Student: The target is a Y3-like domain-containing glycan binding protein from leotiomyceta: MKTTTILATLAVVLGASIDGVTATCFRSGDIFQDKGNARWHVERACKGYDNQQGFFQGTFAAGESKYTCVQGSTTQKYDITVRNENTNAAIDLNDDDCVLRLHNEINGCDHGGDSTVSGWRFIVDPNNGIC

The starting minibinder has 82 residues: QDEAERRRLARELRAVLRRLAGRPQDFRFENERGGRAVTVMMSQRSLLELLSEDNLAYLNERFSVDIFREMLRQARRALRAQ

Predicted complex (target, then binder):
């Protein structure tokens, strides 16, 4: 049960936020036990590791959502989603943008976040349990 | 049967993972929720902690034998690469 504050999203998404404060934060739910660990997993999902392609690397079809469940600890998982909001075009997601935008949902949001920016939706949602 | 096989695979997986202590391995596999495939990712540290005897009952409810086999395959591949 997460409450997303969207009221300023259309204008704030275009704002020049510093330190990723453009995220629309969940107002309730689990709090990240370890933000560094969450960021570390985002980097690997966006850029790959050990010559393996990252889960979010590459092209998203028009309107495509990709979702992965990351086990952050024995008691906390991260539900991470990225969606290409353009329903008319396949778009390649830049690795550095992937990292920046998912990091914003962690750095700016103790309960995680769900933000739409520049035609992309980025969600990081810490939840209790095992994937 | 499957529970005993999972316990056997978990013991074997723990042994291999402990030999990987010098280089963290990430695990990626598909599980199912509500009839839909879900890609799961976890670090070696998280997996080792989950494989403790205290957590095996939860894992047996969440992960099929095939997932344990896949995790073991990935761990063995990583060990050979060291």

Where do they meet?

Tutor: The binder's second strand pairs with the target's backbone at Cys69 and Gln71. Target Trp40, Arg44 and Tyr49 form one neighboring patch, and Thr74, Ile130 and Cys131 another. All structures and binding changes here are predictions, not measurements.

Student: Does the binder swap p.Arg28Pro raise predicted binding?

Tutor: Arg28, in the first strand, hydrogen-bonds to the backbone of target Gln53. The swap lowers predicted binding sharply. No reliable pose emerges; proline probably disturbs the strand as well as losing that bond.

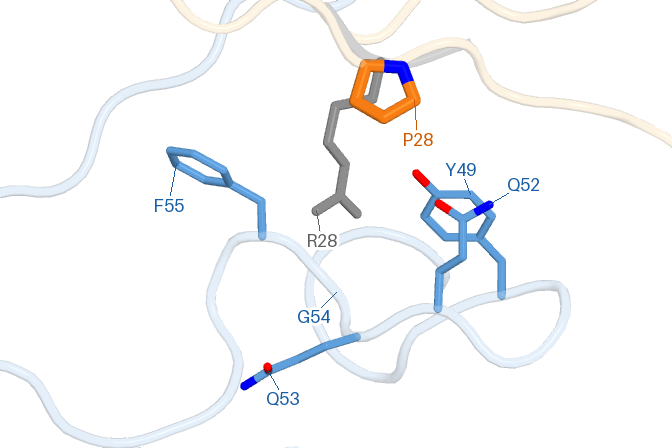
The swap p.Arg28Pro, old side chain gray and new orange, with target residues including Tyr49, Gln53 and Phe55 in blue. Only one of the repeated predictions is pictured each time, with dashes for its possible hydrogen bonds; the description keeps to bonds found in a majority of the models.

Student: Is p.Pro24Ala worth synthesizing?

Tutor: This loop proline only grazes target Asp50. Probably not, as predicted binding is unchanged. Alanine brushes target Arg44 and Asp50, apparently too lightly to matter.

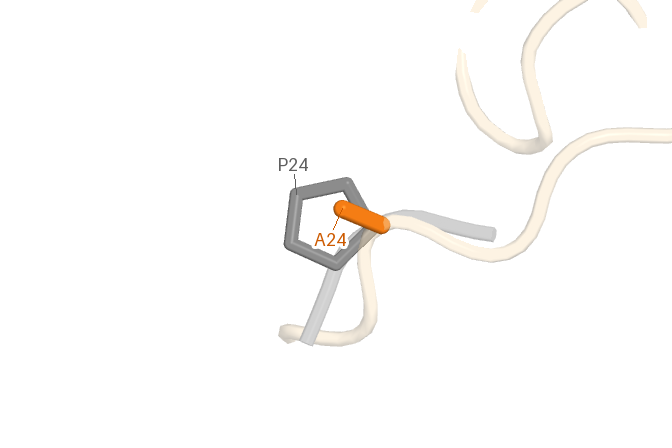
The swap p.Pro24Ala, with no target residue close enough to draw.

Student: Would p.Arg28Thr with p.Met42Thr do better or worse than the baseline?

Tutor: Arg28 bonds to target Gln53, while Met42 rests against target Gln71. Much worse, by prediction. The mutant has no dependable pose, and this pair alone cannot show which swap is responsible.

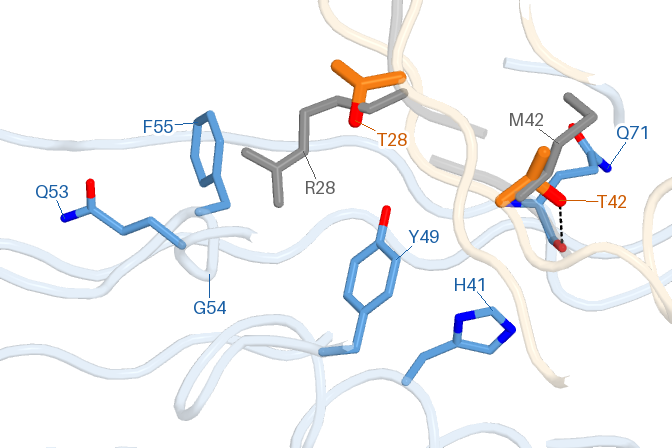
The swaps p.Arg28Thr and p.Met42Thr, with target Tyr49, Gln53 and Gln71.

Student: Do p.Arg33Met and p.Val40Asp together help?

Tutor: Arg33 bonds to the backbone of target Ile130 and Cys131, and Val40 lies against that cysteine. No, modelled binding falls steeply. The pose is uncertain, but burying a charge on the pairing strand could be costly.

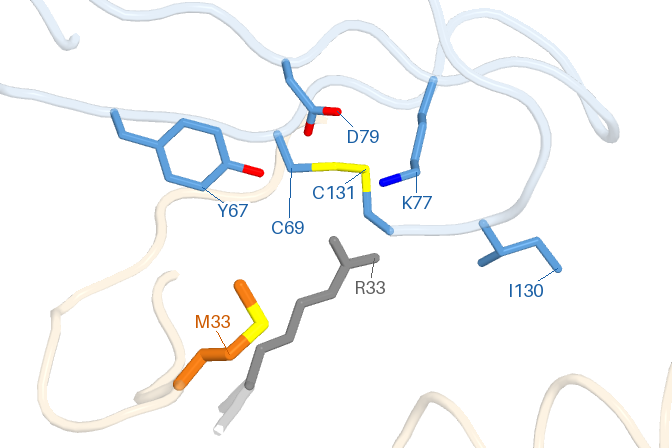
The swap p.Arg33Met overlaid on the baseline pose, with target Lys77, Ile130 and Cys131.

Student: Is p.Arg28Trp worth making?

Tutor: It again replaces the arginine that bonds to target Gln53. No, it is predicted to bind worse. There is no trustworthy pose, though it seems aromatic bulk cannot stand in for arginine's flexible, polar reach.

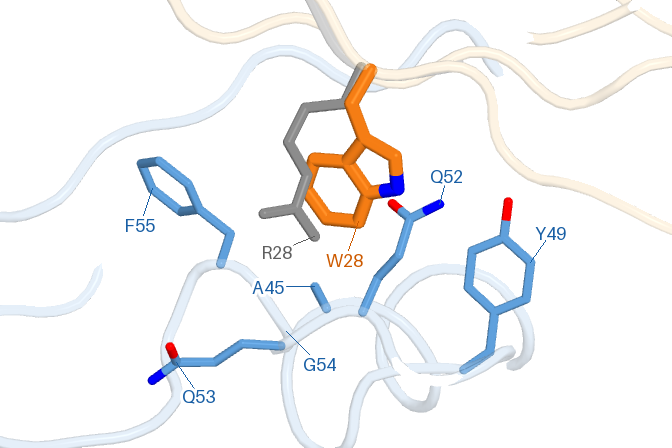
The swap p.Arg28Trp, with target Tyr49, Gln53 and Phe55.

Student: Should I order p.Arg33Leu with p.Leu50Tyr over the baseline?

Tutor: Arg33 holds the target's terminal backbone, and Leu50, in the second helix, nestles among target Gln71, Thr74 and Ile130. No, expect far weaker binding. Without a clear pose, I can only suspect crowding by tyrosine, lost arginine bonds, or both.

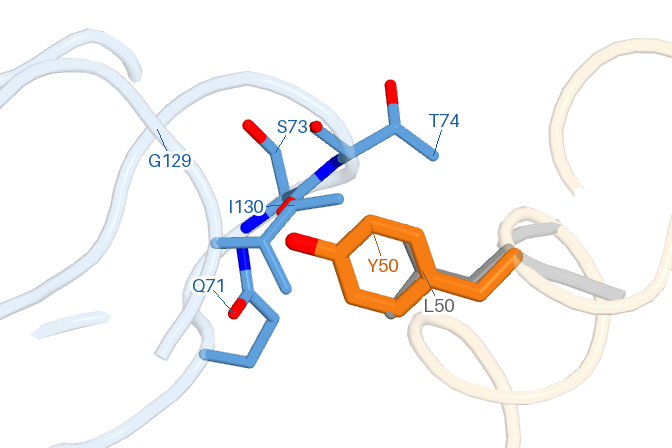
The swap p.Leu50Tyr overlaid on the baseline pose, with target Gln71, Thr74 and Ile130.

Student: Does p.Val40Tyr raise computed binding?

Tutor: Val40 sits against target Cys131. It doesn't; computed binding drops heavily. No convincing complex results, perhaps because a large ring cannot fit there while the strands stay paired.

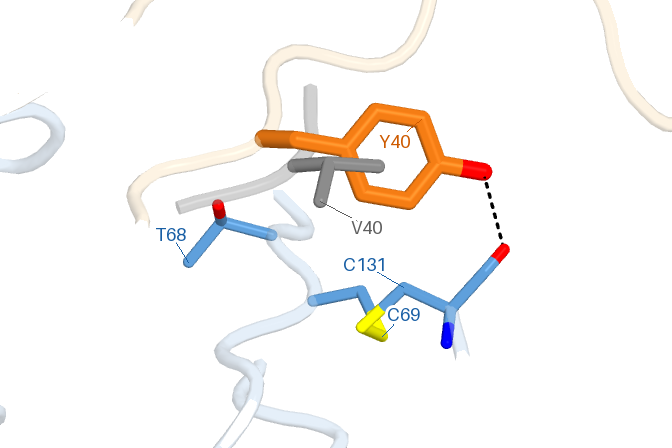
The swap p.Val40Tyr, with target Thr68, Cys69 and Cys131.

Student: Is p.Arg23Ile plus p.Leu50Ile worth synthesizing?

Tutor: Arg23 forms a salt bridge from a loop to target Asp50; Leu50 touches target Gln71, Thr74 and Ile130. No, predicted binding is worse. Ile23 loses the bridge and just skims target Tyr49, while Ile50 keeps Gln71 and Ile130 but loses Thr74. Either loss could matter.

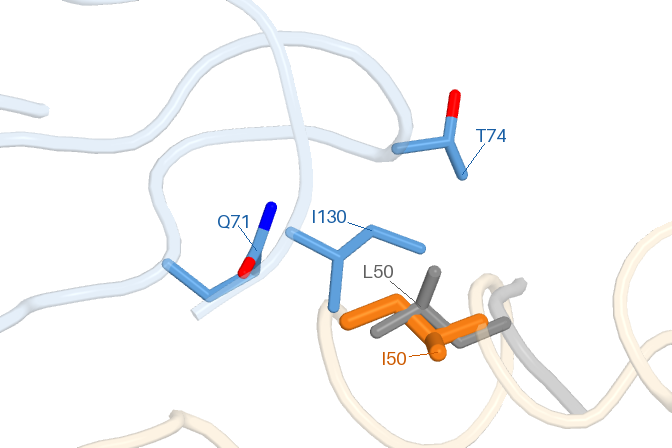
The swap p.Leu50Ile, with target Gln71, Thr74 and Ile130.

Student: How does p.Tyr58Arg with p.Phe63Tyr compare with the baseline?

Tutor: Tyr58, in the third helix, and Phe63, in the following loop, both lean on target Ile130. Predicted binding improves greatly, making this mutant the baseline. Both new residues keep that contact; Arg58 adds a hydrogen bond to target Thr74's backbone, and Tyr63 reaches target Cys131. Binder Asn55 now meets Thr74, and binder Arg62 settles against Ile130 and Cys131. A fuller grip on these target loops probably helps, though neither swap can take sole credit.

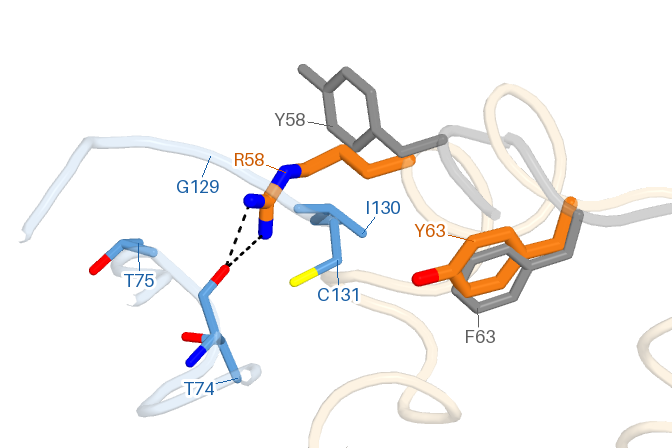
The swaps p.Tyr58Arg and p.Phe63Tyr, with target Thr74, Ile130 and Cys131.

Student: Does p.Asp66Glu add anything?

Tutor: Asp66, in the fourth helix, has no lasting target contact. No, predicted binding is flat. Glutamate finds no partner either and keeps the charge, which likely explains it.

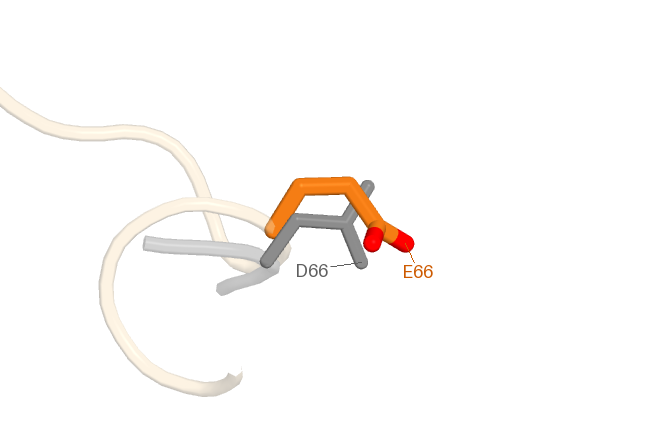
The swap p.Asp66Glu, with no target residue near enough to show.

Student: Is p.Met42Thr worth making alone?

Tutor: Met42 lies against target Gln71. Probably not; modelled binding looks unchanged. Threonine hardly reaches Gln71, and binder Arg62 and Tyr63 lose their packing against target Cys131. This tolerance suggests p.Arg28Thr caused the earlier pair's drop, although the baseline differs.

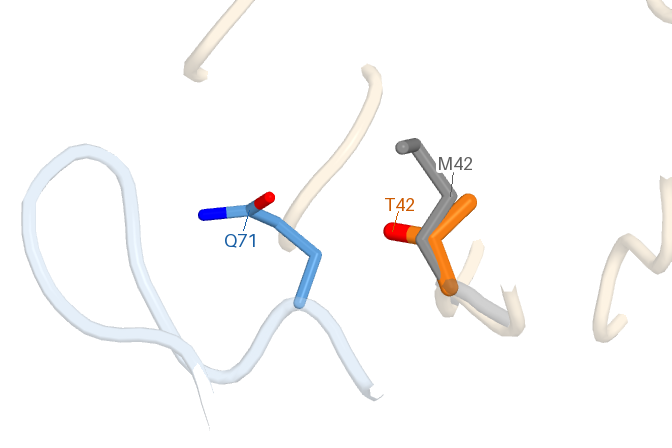
The swap p.Met42Thr, with target Gln71.

Student: If I order p.Val38Ile with p.Tyr63Val, should I expect better or worse?

Tutor: Val38 contacts target Tyr67, and Tyr63 covers target Ile130 and Cys131. Worse; predicted binding drops. Ile38 still meets Tyr67, but Val63 has no stable contact, and binder Arg62 loses its packing against Cys131. Losing the ring is the likelier cause.

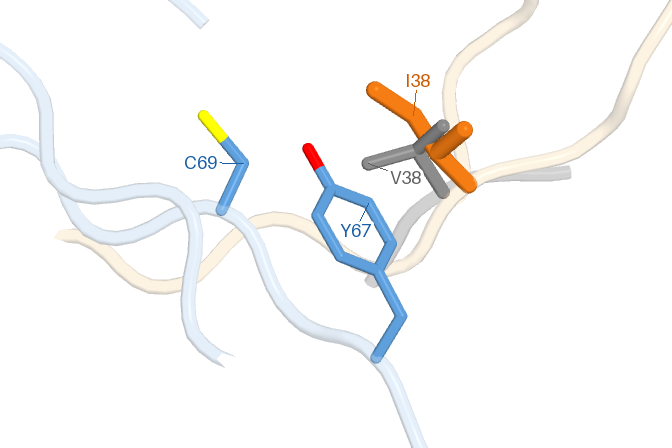
The swap p.Val38Ile, with target Tyr67 and Cys69.

Student: Do p.Met41Arg and p.Asn55Leu raise predicted binding?

Tutor: Met41 pairs its backbone with target Cys69 and Gln71; Asn55 touches target Thr74. They lower predicted binding severely. Those contacts survive and Arg41 adds target Val70, though binder Arg62 and Tyr63 lose some packing. The contacts don't readily explain so large a drop; placing a positive charge near target Arg44 may contribute.

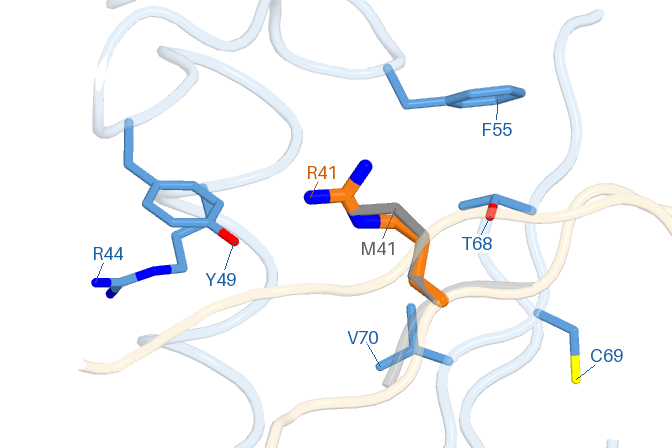
The swap p.Met41Arg, with target Arg44, Tyr49, Phe55 and Val70.

Student: Is p.Thr39Ala with p.Leu50Ala worth synthesizing?

Tutor: Thr39 touches target Phe55 and bonds through its backbone to target Thr68 and Cys69; Leu50 fits among target Gln71, Thr74 and Ile130. No, expected binding is far worse. The mutant cannot be placed reliably. Alanine could keep backbone bonds, so lost side-chain packing or its weaker strand preference may be responsible.

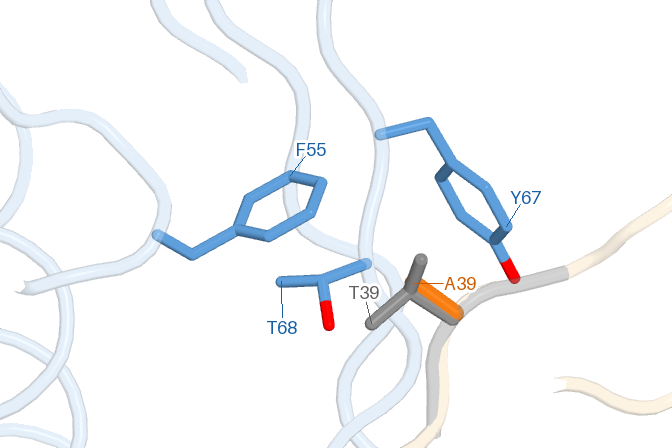
The swap p.Thr39Ala, with target Phe55, Tyr67 and Thr68.

Student: Is p.Asp26Ile better or worse than the baseline?

Tutor: Asp26, in the first strand, makes a salt bridge with target Arg44. Far better in predicted binding, so this swap joins the baseline. Ile26 fits against target Trp40, Arg44 and Tyr49. Binder Arg33 also gains a hydrogen bond to target Tyr67, and binder Met41 contacts target Val70. Covering aromatic rings with a nonpolar, strand-favoring residue seems worth more than the salt bridge.

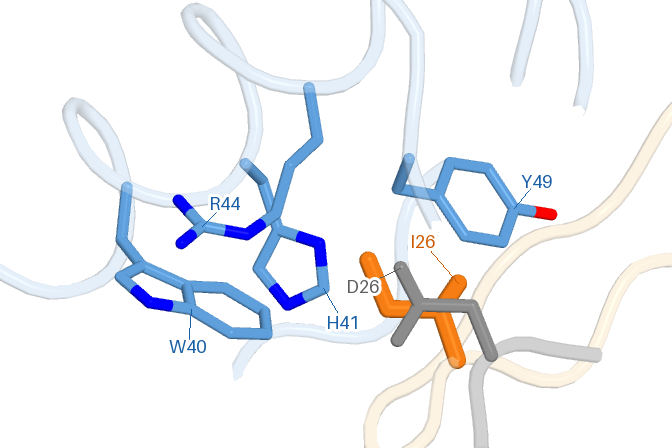
The swap p.Asp26Ile, with target Trp40, His41, Arg44 and Tyr49.

Student: Does p.Arg33Glu with p.Arg58Lys help?

Tutor: Arg33 bonds to target Tyr67 but sits near the like charge of target Lys77; Arg58 engages target Thr74 and Ile130. No, computed binding stays about level, and the baseline stands. Glu33 has no persistent contact, and Lys58 only skims target Thr74, Thr75 and Ile130. Relief of charge repulsion might offset the lost bonds.

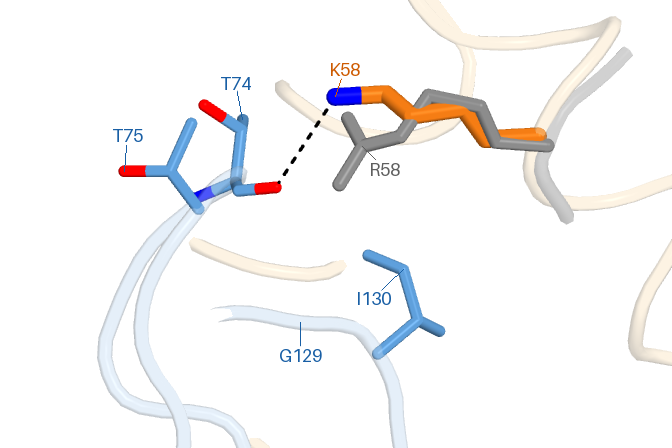
The swap p.Arg58Lys, with target Thr74, Thr75 and Ile130.

Student: Which design comes out best overall?

Tutor: The mutant carrying p.Asp26Ile, p.Tyr58Arg and p.Phe63Tyr, predicted to bind far better than the start: QDEAERRRLARELRAVLRRLAGRPQIFRFENERGGRAVTVMMSQRSLLELLSEDNLARLNERYSVDIFREMLRQARRALRAQ

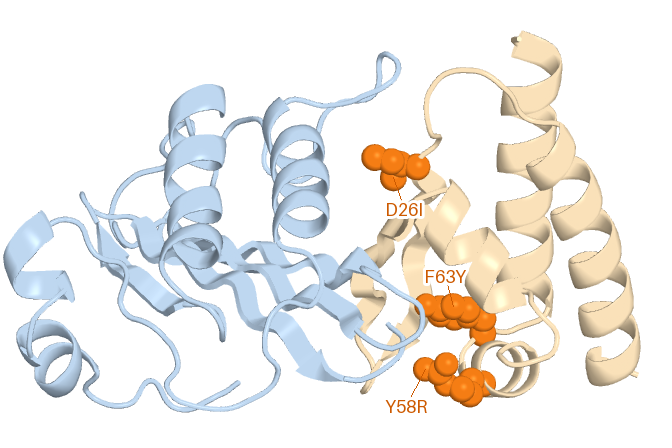
The final complex, target pale blue and binder pale orange, with binder Ile26, Arg58 and Tyr63 as orange spheres.

Student: So what does this target want from a binder?

Tutor: The predictions favor a strand paired through binder Thr39 and Met41, with a compact valine at 40 and packing on both flanks. On one, they favor nonpolar isoleucine at 26 against target Trp40 and Tyr49. On the other, they favor binder Leu50 and the combination of Arg58 and Tyr63 around target Thr74, Ile130 and Cys131. Keep binder Arg28, since every mutant replacing it fares worse, although its hydrogen bond is not among the final contacts. The salt bridge from binder Arg23 may also be worth keeping.

They disfavor proline or tryptophan at binder position 28 and tyrosine at 40. With less certainty, because the swaps come in pairs, they disfavor aspartate at 40, arginine at 41, alanine at 39, replacing Leu50 and removing the ring at 63. Binder positions 24, 42 and 66 tolerate the swaps considered, with no predicted gain.